Substitutions in a nanobody against a Helicobacter pylori protein

The surface covered by this nanobody was a largely hydrophobic patch of strands and loops, where the two ends of the target chain lay together and offered exposed aromatic rings and free backbone groups. The target was the thiamin pyrophosphokinase-like substrate-binding domain-containing protein of Helicobacter pylori. All structures and outcomes were computed, by comparing predicted interfaces, and none was measured.

Target sequence: MLETPFTLPSFKGEQISLFSLDFKAQFTSKNLKYPLKNLRLKTLFSGSLNEATDSFFSLSSEPKSVVLVYQKFL

Starting nanobody, numbered sequentially along the chain: QVQLVESGGGSVQPGESLRLSCQASGRISSLNSMAWYRQAPGKQRELVARINRGGNAKYGDSAWGRFTISRDNTRNTVYLQMTSLNVEDTAVYYCNGIYALDGILYPLGFYWGRGTQVTVSS

Co-folded model of the target and the binder:
Amino acid sequence: MLETPFTLPSFKGEQISLFSLDFKAQFTSKNLKYPLKNLRLKTLFSGSLNEATDSFFSLSSEPKSVVLVYQKFL
Amino acid sequence: QVQLVESGGGSVQPGESLRLSCQASGRISSLNSMAWYRQAPGKQRELVARINRGGNAKYGDSAWGRFTISRDNTRNTVYLQMTSLNVEDTAVYYCNGIYALDGILYPLGFYWGRGTQVTVSS
């Protein structure tokens, strides 16, 4: 569980899923294959099955939110 | 808290090899994923290689075919064998660790070492 904003180590092609219970927060990402751009995660699984495109990816939101990050390669 | 300590850096000539080591110590006995990143002057830190607890490795574009990551889970140590070094490999190499509970793929902690300098020059 991580509070936005955050930048996490990753690798190109890593499967990343993002889960939020704050259905009103608008998320913006960098370095994800399916980018978030002021986007609400309206269901628990809306951010699932994403993929990192670089050595790091980042997520921010308005307002700040707590996000559960899943990294499949762990 | 977890400490990561890199060693094995130094100055070498093009075409030579180096082996980097990173040992994790502290309150957490092991890390789920360990990695090497590097940062050359004026560039962003980039992934070199990452290895999970099961021994599966992923390599960044810069490491292709020349570097091998490995780990010793009993010593909480990760290694990077670098071969065929060239001047573009000059950078500070950083150890990275990701902690999660066993059987759970949700990271709980992220750790960085202080870095070890690798310089390749003739």

In this initial lead, the binder's framework covered target Pro9, Phe11, Ser55 and Phe56. Its CDR2 loop met target Phe11 and Phe73, while CDR3 ran along the target from Leu68 to Leu74 and reached across to Leu2, Leu8 and Pro9.

1. The S33W+K58E+L105W+P107A mutant was predicted to bind far less tightly than the starting design. Binder Lys58 had rested on target Phe11 and Phe73, and binder Leu105 and Pro107 had both met target Leu74. No reliable pose emerged, so the charge reversal could not be separated from the changes in bulk.

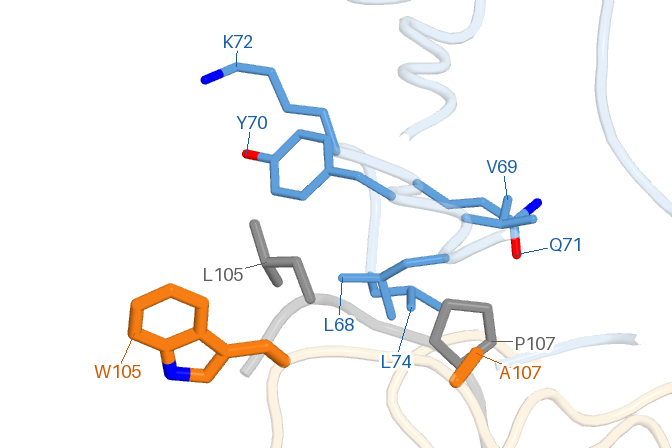
L105W and P107A laid onto the earlier pose, with old side chains gray, new ones orange and target residues, including Tyr70, Gln71 and Leu74, blue. Each close-up shows one of several predicted models, with close polar atoms joined by dashes; the discussion ignores those that don't recur across predictions.

2. The binder was changed by S33I+N52Y+Y106V+F110M, and the predicted consequence was impaired binding. Binder Asn52 had hydrogen-bonded to the backbone of target Phe73, while the rings at 106 and 110 had covered target Leu68 and Leu8, respectively. Losing any of these may have mattered, though the mutant's placement was uncertain.

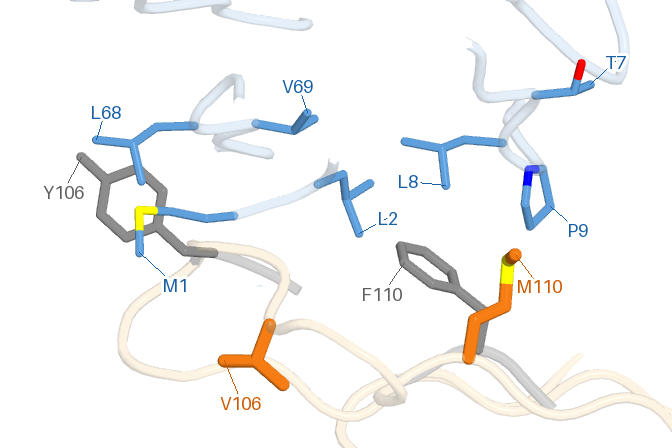
F110M and Y106V near target Leu2, Leu8, Pro9 and Leu68.

3. N52I+P107V gave essentially no change in computed affinity and was not kept. Binder Ile52 gave up the hydrogen bond but lay against target Phe73 and Leu74. Binder Val107 made backbone hydrogen bonds to target Met1 and Val69, plausibly helped by the amide hydrogen that proline lacks. Gains and losses may have cancelled.

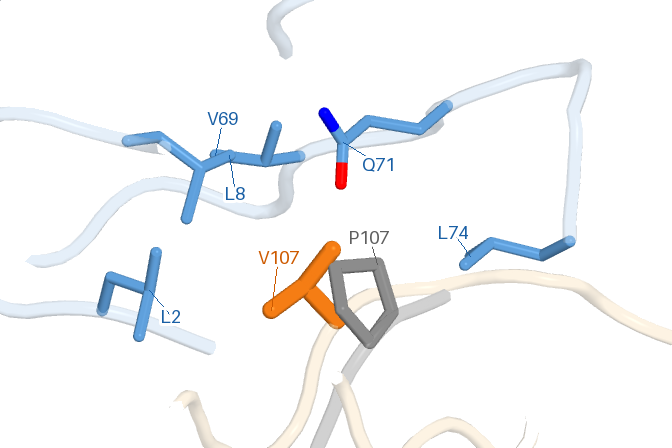
P107V among target Leu2, Leu8, Val69 and Gln71.

4. With N32Y+N96L, the modelled interface was likely about as good as the current lead's. Binder Tyr32 reached target Leu74, which asparagine had only grazed, and Leu96 stayed on target Pro9. Binder Arg50 gained a salt bridge to target Glu14, while Phe110 left target Leu2. Neither substitution was retained.

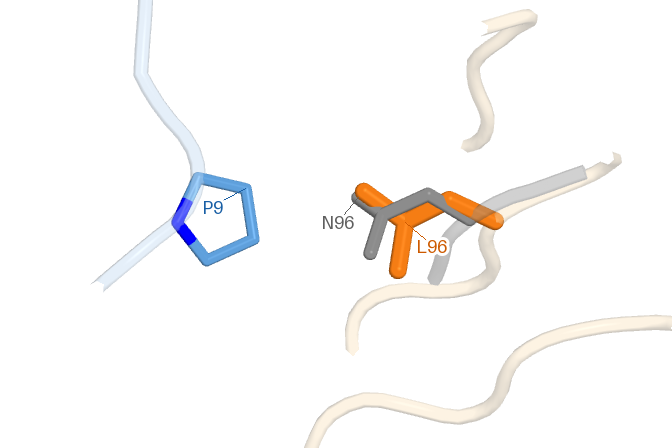
N96L beside target Pro9.

5. In mutant R50Y+Y106I, predicted binding was diminished. Binder Arg50 had lain against target Phe11 and Phe73, and Tyr106 against target Leu68 and Tyr70. Arginine's long, cationic side chain generally suits aromatic faces, but without a dependable pose neither substitution could be singled out.

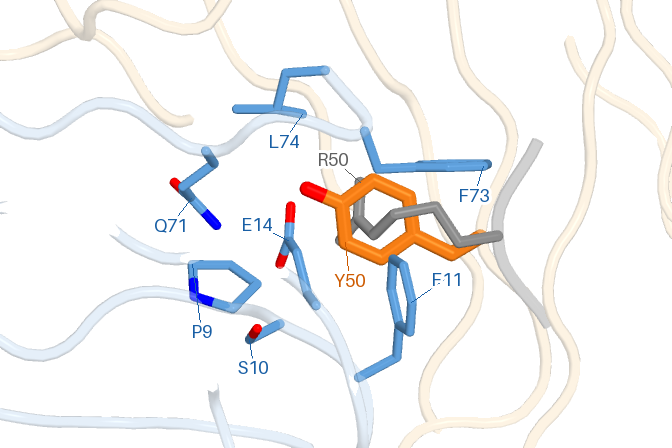
R50Y near target Phe11, Glu14 and Phe73.

6. The N52Q+P107T mutant was expected to bind much more weakly, and its position was unresolved. Glutamine may have been too long to reproduce binder Asn52's hydrogen bond, or threonine too polar for proline's site by target Leu74. The tolerated isoleucine and valine at these positions suggested that hydrophobic replacements suited them better.

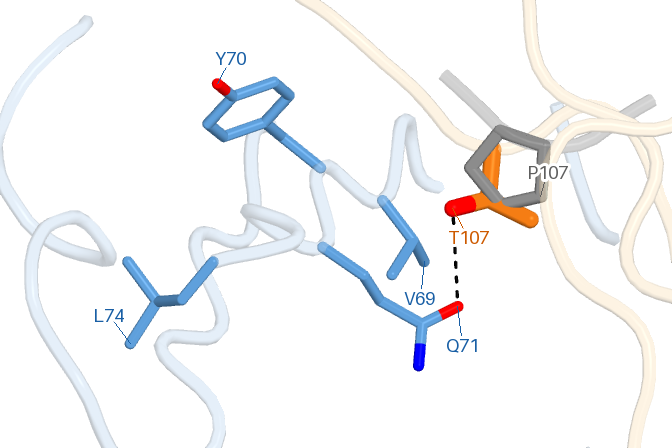
P107T beside target Val69, Gln71 and Leu74.

7. S33F+R50F brought a large loss in predicted affinity. Binder Ser33 had only brushed target Phe73 and Leu74, near Arg50's contact with the target's phenylalanines. Two new rings might have crowded that corner, although no trustworthy complex was available to show it.

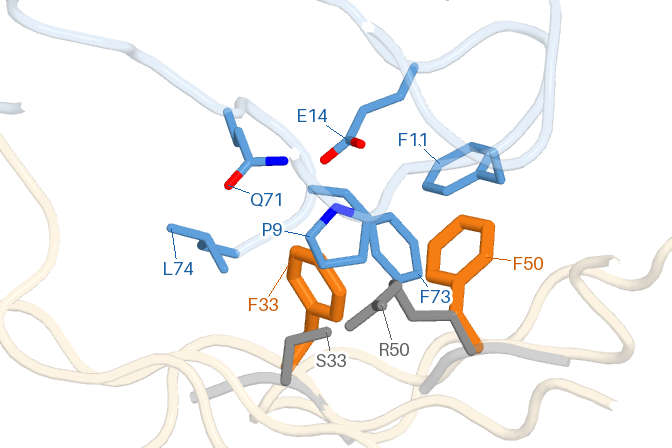
R50F and S33F laid onto the earlier pose, near target Phe11, Phe73 and Leu74.

8. For R50V+L105N, the computed interface was far worse than the current lead's. The mutant had no clear binding mode, but valine probably lacked arginine's reach toward target Phe11 and Phe73, and asparagine put a polar amide where leucine had met target Tyr70, Lys72 and Leu74.

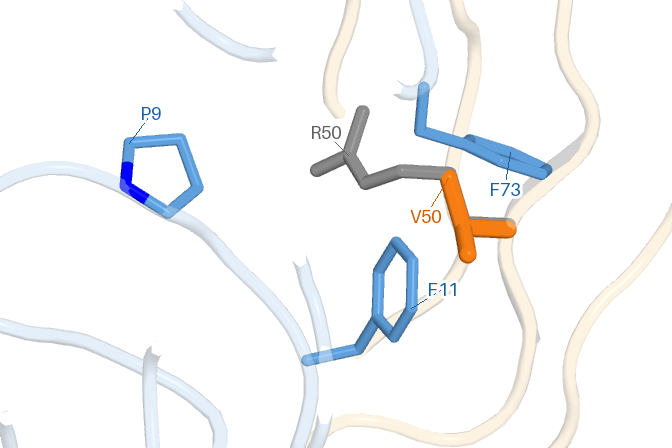
R50V laid onto the earlier pose, with target Pro9, Phe11 and Phe73.

9. In mutant I51W+I98L, modelled binding was sharply diminished. Binder Ile51 had scarcely reached target Phe73, whereas Ile98 had leaned on target Leu74. Tryptophan might have disturbed CDR2, or leucine's different branching might have spoiled the fit; the uncertain pose left both possibilities open.

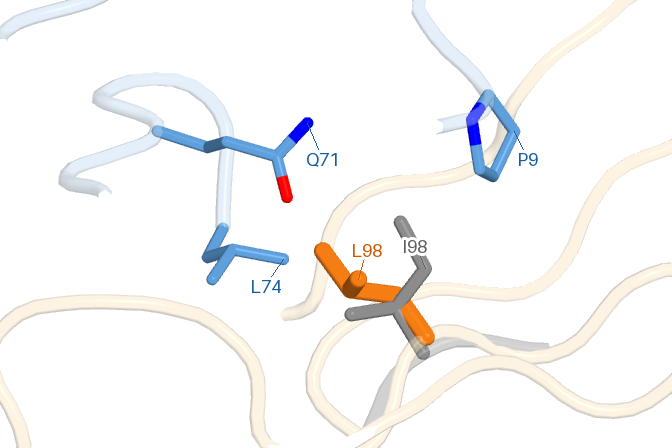
I98L laid onto the earlier pose, with target Pro9, Gln71 and Leu74.

10. The R50F+Y106W mutant was predicted to bind far less tightly and could not be placed reliably. It removed the charge beside target Phe11 and Phe73 and enlarged the ring beside target Leu68 and Tyr70. Suspicion again fell on losing binder Arg50, although that change was not isolated.

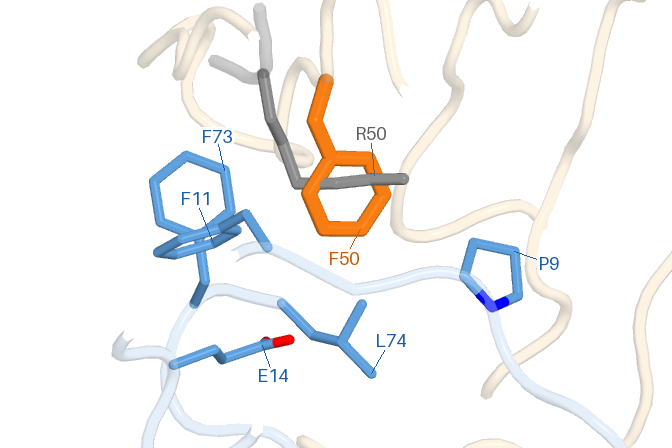
R50F near target Phe11, Glu14 and Phe73.

11. After S33M+N52I+L105Y+Y106G, the prediction was severe impairment, with no settled pose. Binder Ile52 had been tolerated in another combination. Glycine removed the ring covering target Leu68 and Tyr70 and may have loosened CDR3, but added bulk at binder positions 33 and 105 could also have contributed.

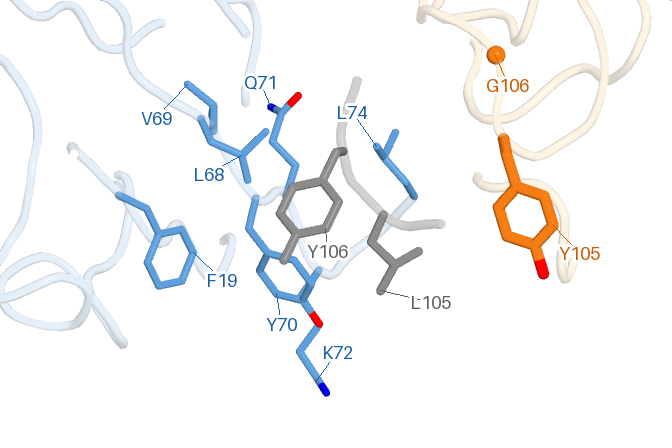
L105Y and Y106G laid onto the earlier pose, along target Leu68, Tyr70, Lys72 and Leu74.

12. I104S+L105F produced a gain in predicted affinity and became the current lead. Binder Phe105 kept leucine's contacts with target Tyr70, Lys72 and Leu74 and its backbone hydrogen bond to target Gln71. Binder Ser104 grazed target Leu74, whereas isoleucine had made no consistent contact. The ring perhaps filled the same site better, or serine spared an exposed hydrophobic group.

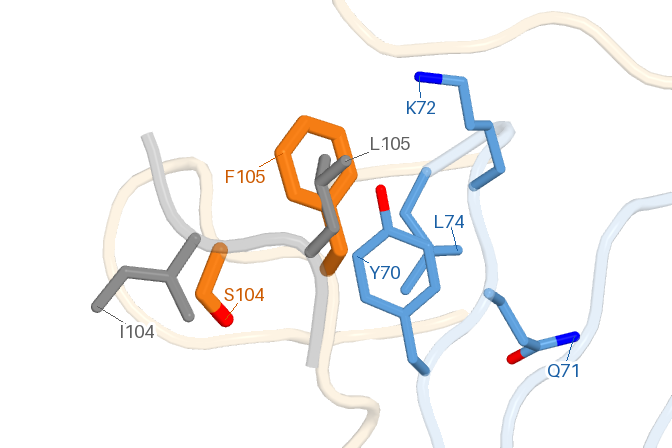
L105F and I104S beside target Tyr70, Gln71, Lys72 and Leu74.

13. With R53I+N56K, the modelled interface was likely better than the current lead's, and both substitutions were carried forward. Binder position 53 had no lasting target contact before or after, Lys56 met target Phe73 as asparagine had, and Phe110 lost target Leu2. Lysine can interact favorably with an aromatic ring, but the contacts did not explain the gain.

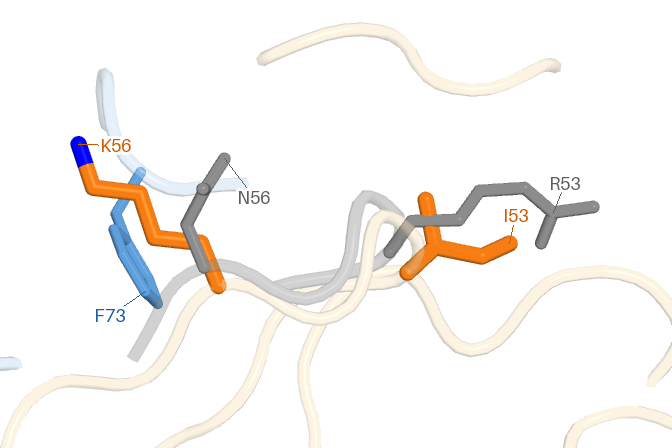
N56K and R53I with target Phe73.

14. In mutant K56V+N96V+I98T+Y106V, computed binding was greatly diminished. The original side chains had touched target Phe73, Pro9, Leu74 and the Leu68 to Tyr70 strand, respectively. Short, branched replacements may have thinned the packing throughout, though no credible pose confirmed this.

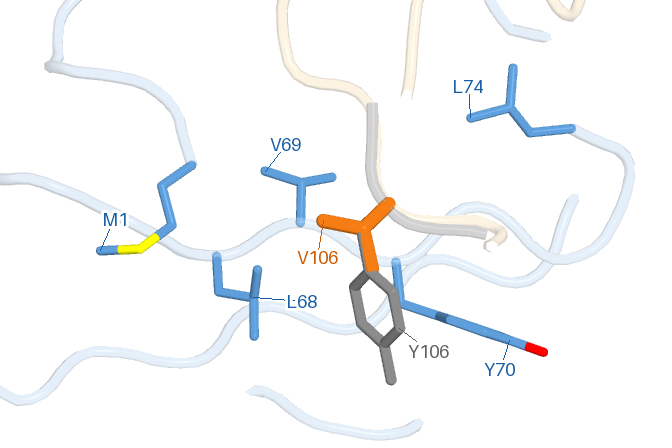
Y106V near target Leu68, Val69 and Tyr70.

15. The S104I+F105V+Y106F+F110N mutant was predicted to bind more tightly and became the current lead. CDR3 shifted register by two residues. Binder Gly103 took over the backbone bond to target Gln71, and Ile104 replaced Tyr106 on target Leu68 and Tyr70. Binder Val105 displaced Pro107, lying against target Leu8, Val69 and Gln71 and pairing with the backbone of Val69. Binder Ala100 gained target Leu74, Phe106 only skimmed target Leu2, and Asn110 kept target Pro9 but lost Leu8. The gain plausibly belonged to the whole rearrangement.

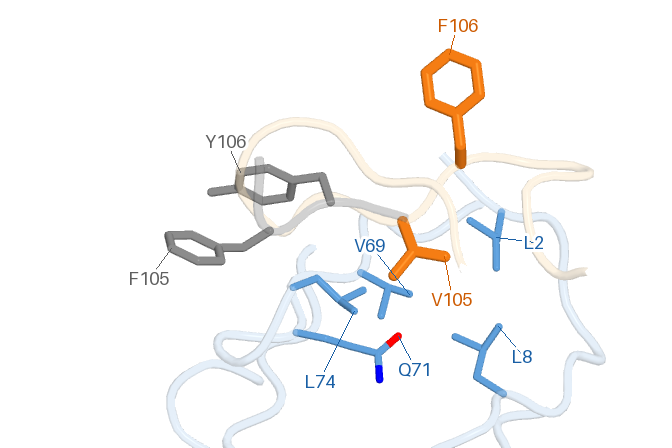
F105V and Y106F, with the old binder laid onto the new pose, near target Leu2, Leu8, Val69 and Gln71.

16. The binder was changed by R50W+I104F, and a large predicted impairment followed. Binder Trp50 added target Pro9, Ser10 and Leu74 to arginine's contacts, and Phe104 added target Phe19. However, binder Val105 lost its packing against target Val69, and Trp112 lost target Pro9. The larger rings may have wedged other contacts apart.

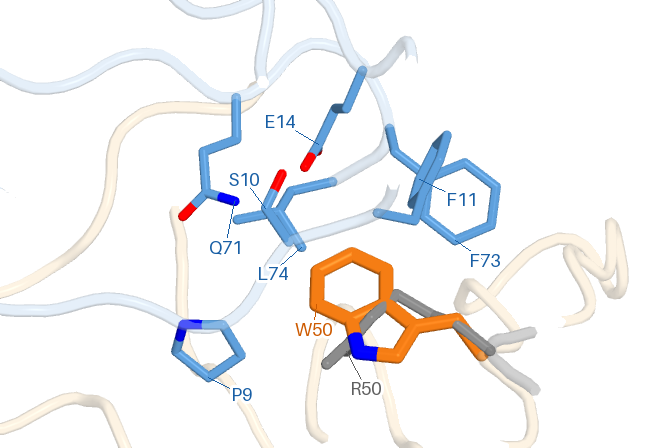
R50W among target Pro9, Ser10, Phe11, Phe73 and Leu74.

17. K58W+I104H caused a large loss in computed affinity. Binder Trp58 still met target Phe11 and Phe73, but binder Arg50 and Asn52 both came off Phe73. Binder His104 abandoned target Leu68 and Tyr70, while Val105 bonded to the backbone of target Gln71, suggesting a slip toward the earlier register.

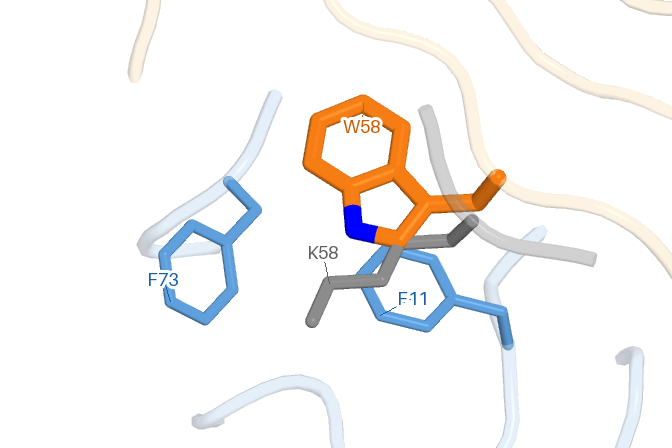
K58W beside target Phe11 and Phe73.

18. For I51F+D102S+F106L+P107T, the predicted interface was likely worse than the current lead's. Binder positions 51, 102 and 106 lost their marginal contacts, and Thr107 only grazed target Leu2, where proline had sat. Binder Leu47, Arg50 and Ile104 lost packing against target Ser55, Phe11 and Tyr70, respectively, although Asn110 gained target Leu8. Peripheral changes apparently unsettled the central contacts.

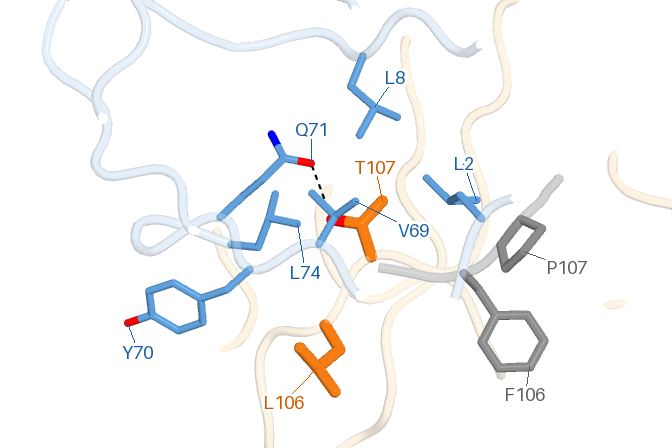
P107T and F106L, with the old binder laid onto the new pose, near target Leu2, Leu8 and Tyr70.

The best design was mutant 15, which differed from the start by R53I+N56K+L105V+Y106F+F110N, position 104 having returned to isoleucine. It was predicted to bind far better than the starting nanobody, with moderate confidence in its interface.

Final sequence: QVQLVESGGGSVQPGESLRLSCQASGRISSLNSMAWYRQAPGKQRELVARINIGGKAKYGDSAWGRFTISRDNTRNTVYLQMTSLNVEDTAVYYCNGIYALDGIVFPLGNYWGRGTQVTVSS

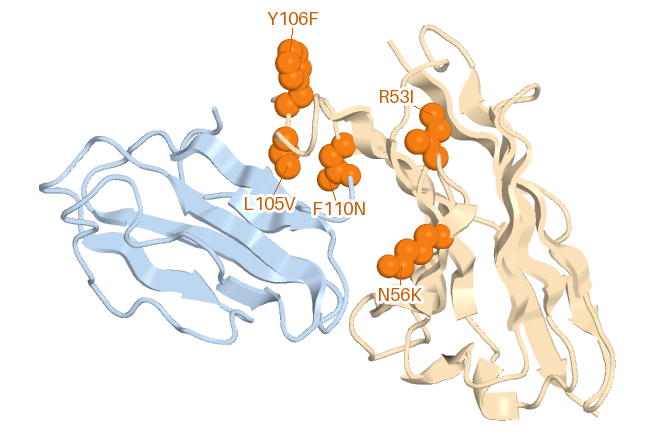
The final complex, with the target pale blue, the binder pale orange and side chains differing from the start as orange spheres.

The predictions favored a binder that held three neighboring areas. Framework Tyr37, Arg45, Leu47 and Trp112, which were never varied, covered target Pro9, Phe11, Ser55 and Phe56. Around target Phe11 and Phe73, the favored arrangement had long cationic side chains at binder positions 50, 56 and 58, with Asn52 bonding to the target backbone. Along the target strand from Leu68 to Gln71, it had backbone pairing through binder Gly103 and Val105 and branched aliphatic side chains at 104 and 105. Binder Ile98 and Ala100 covered target Leu74, and Pro107 met target Leu2.

The predictions argued against replacing binder Arg50, enlarging positions 33 or 51, altering Ile98, or putting a ring at 104 in the final register, although all of these were tested only in combinations. Extra bulk and extra contacts were no guarantee of better predicted binding, and the favored changes kept the binder on target Phe73 with CDR3 paired to the strand.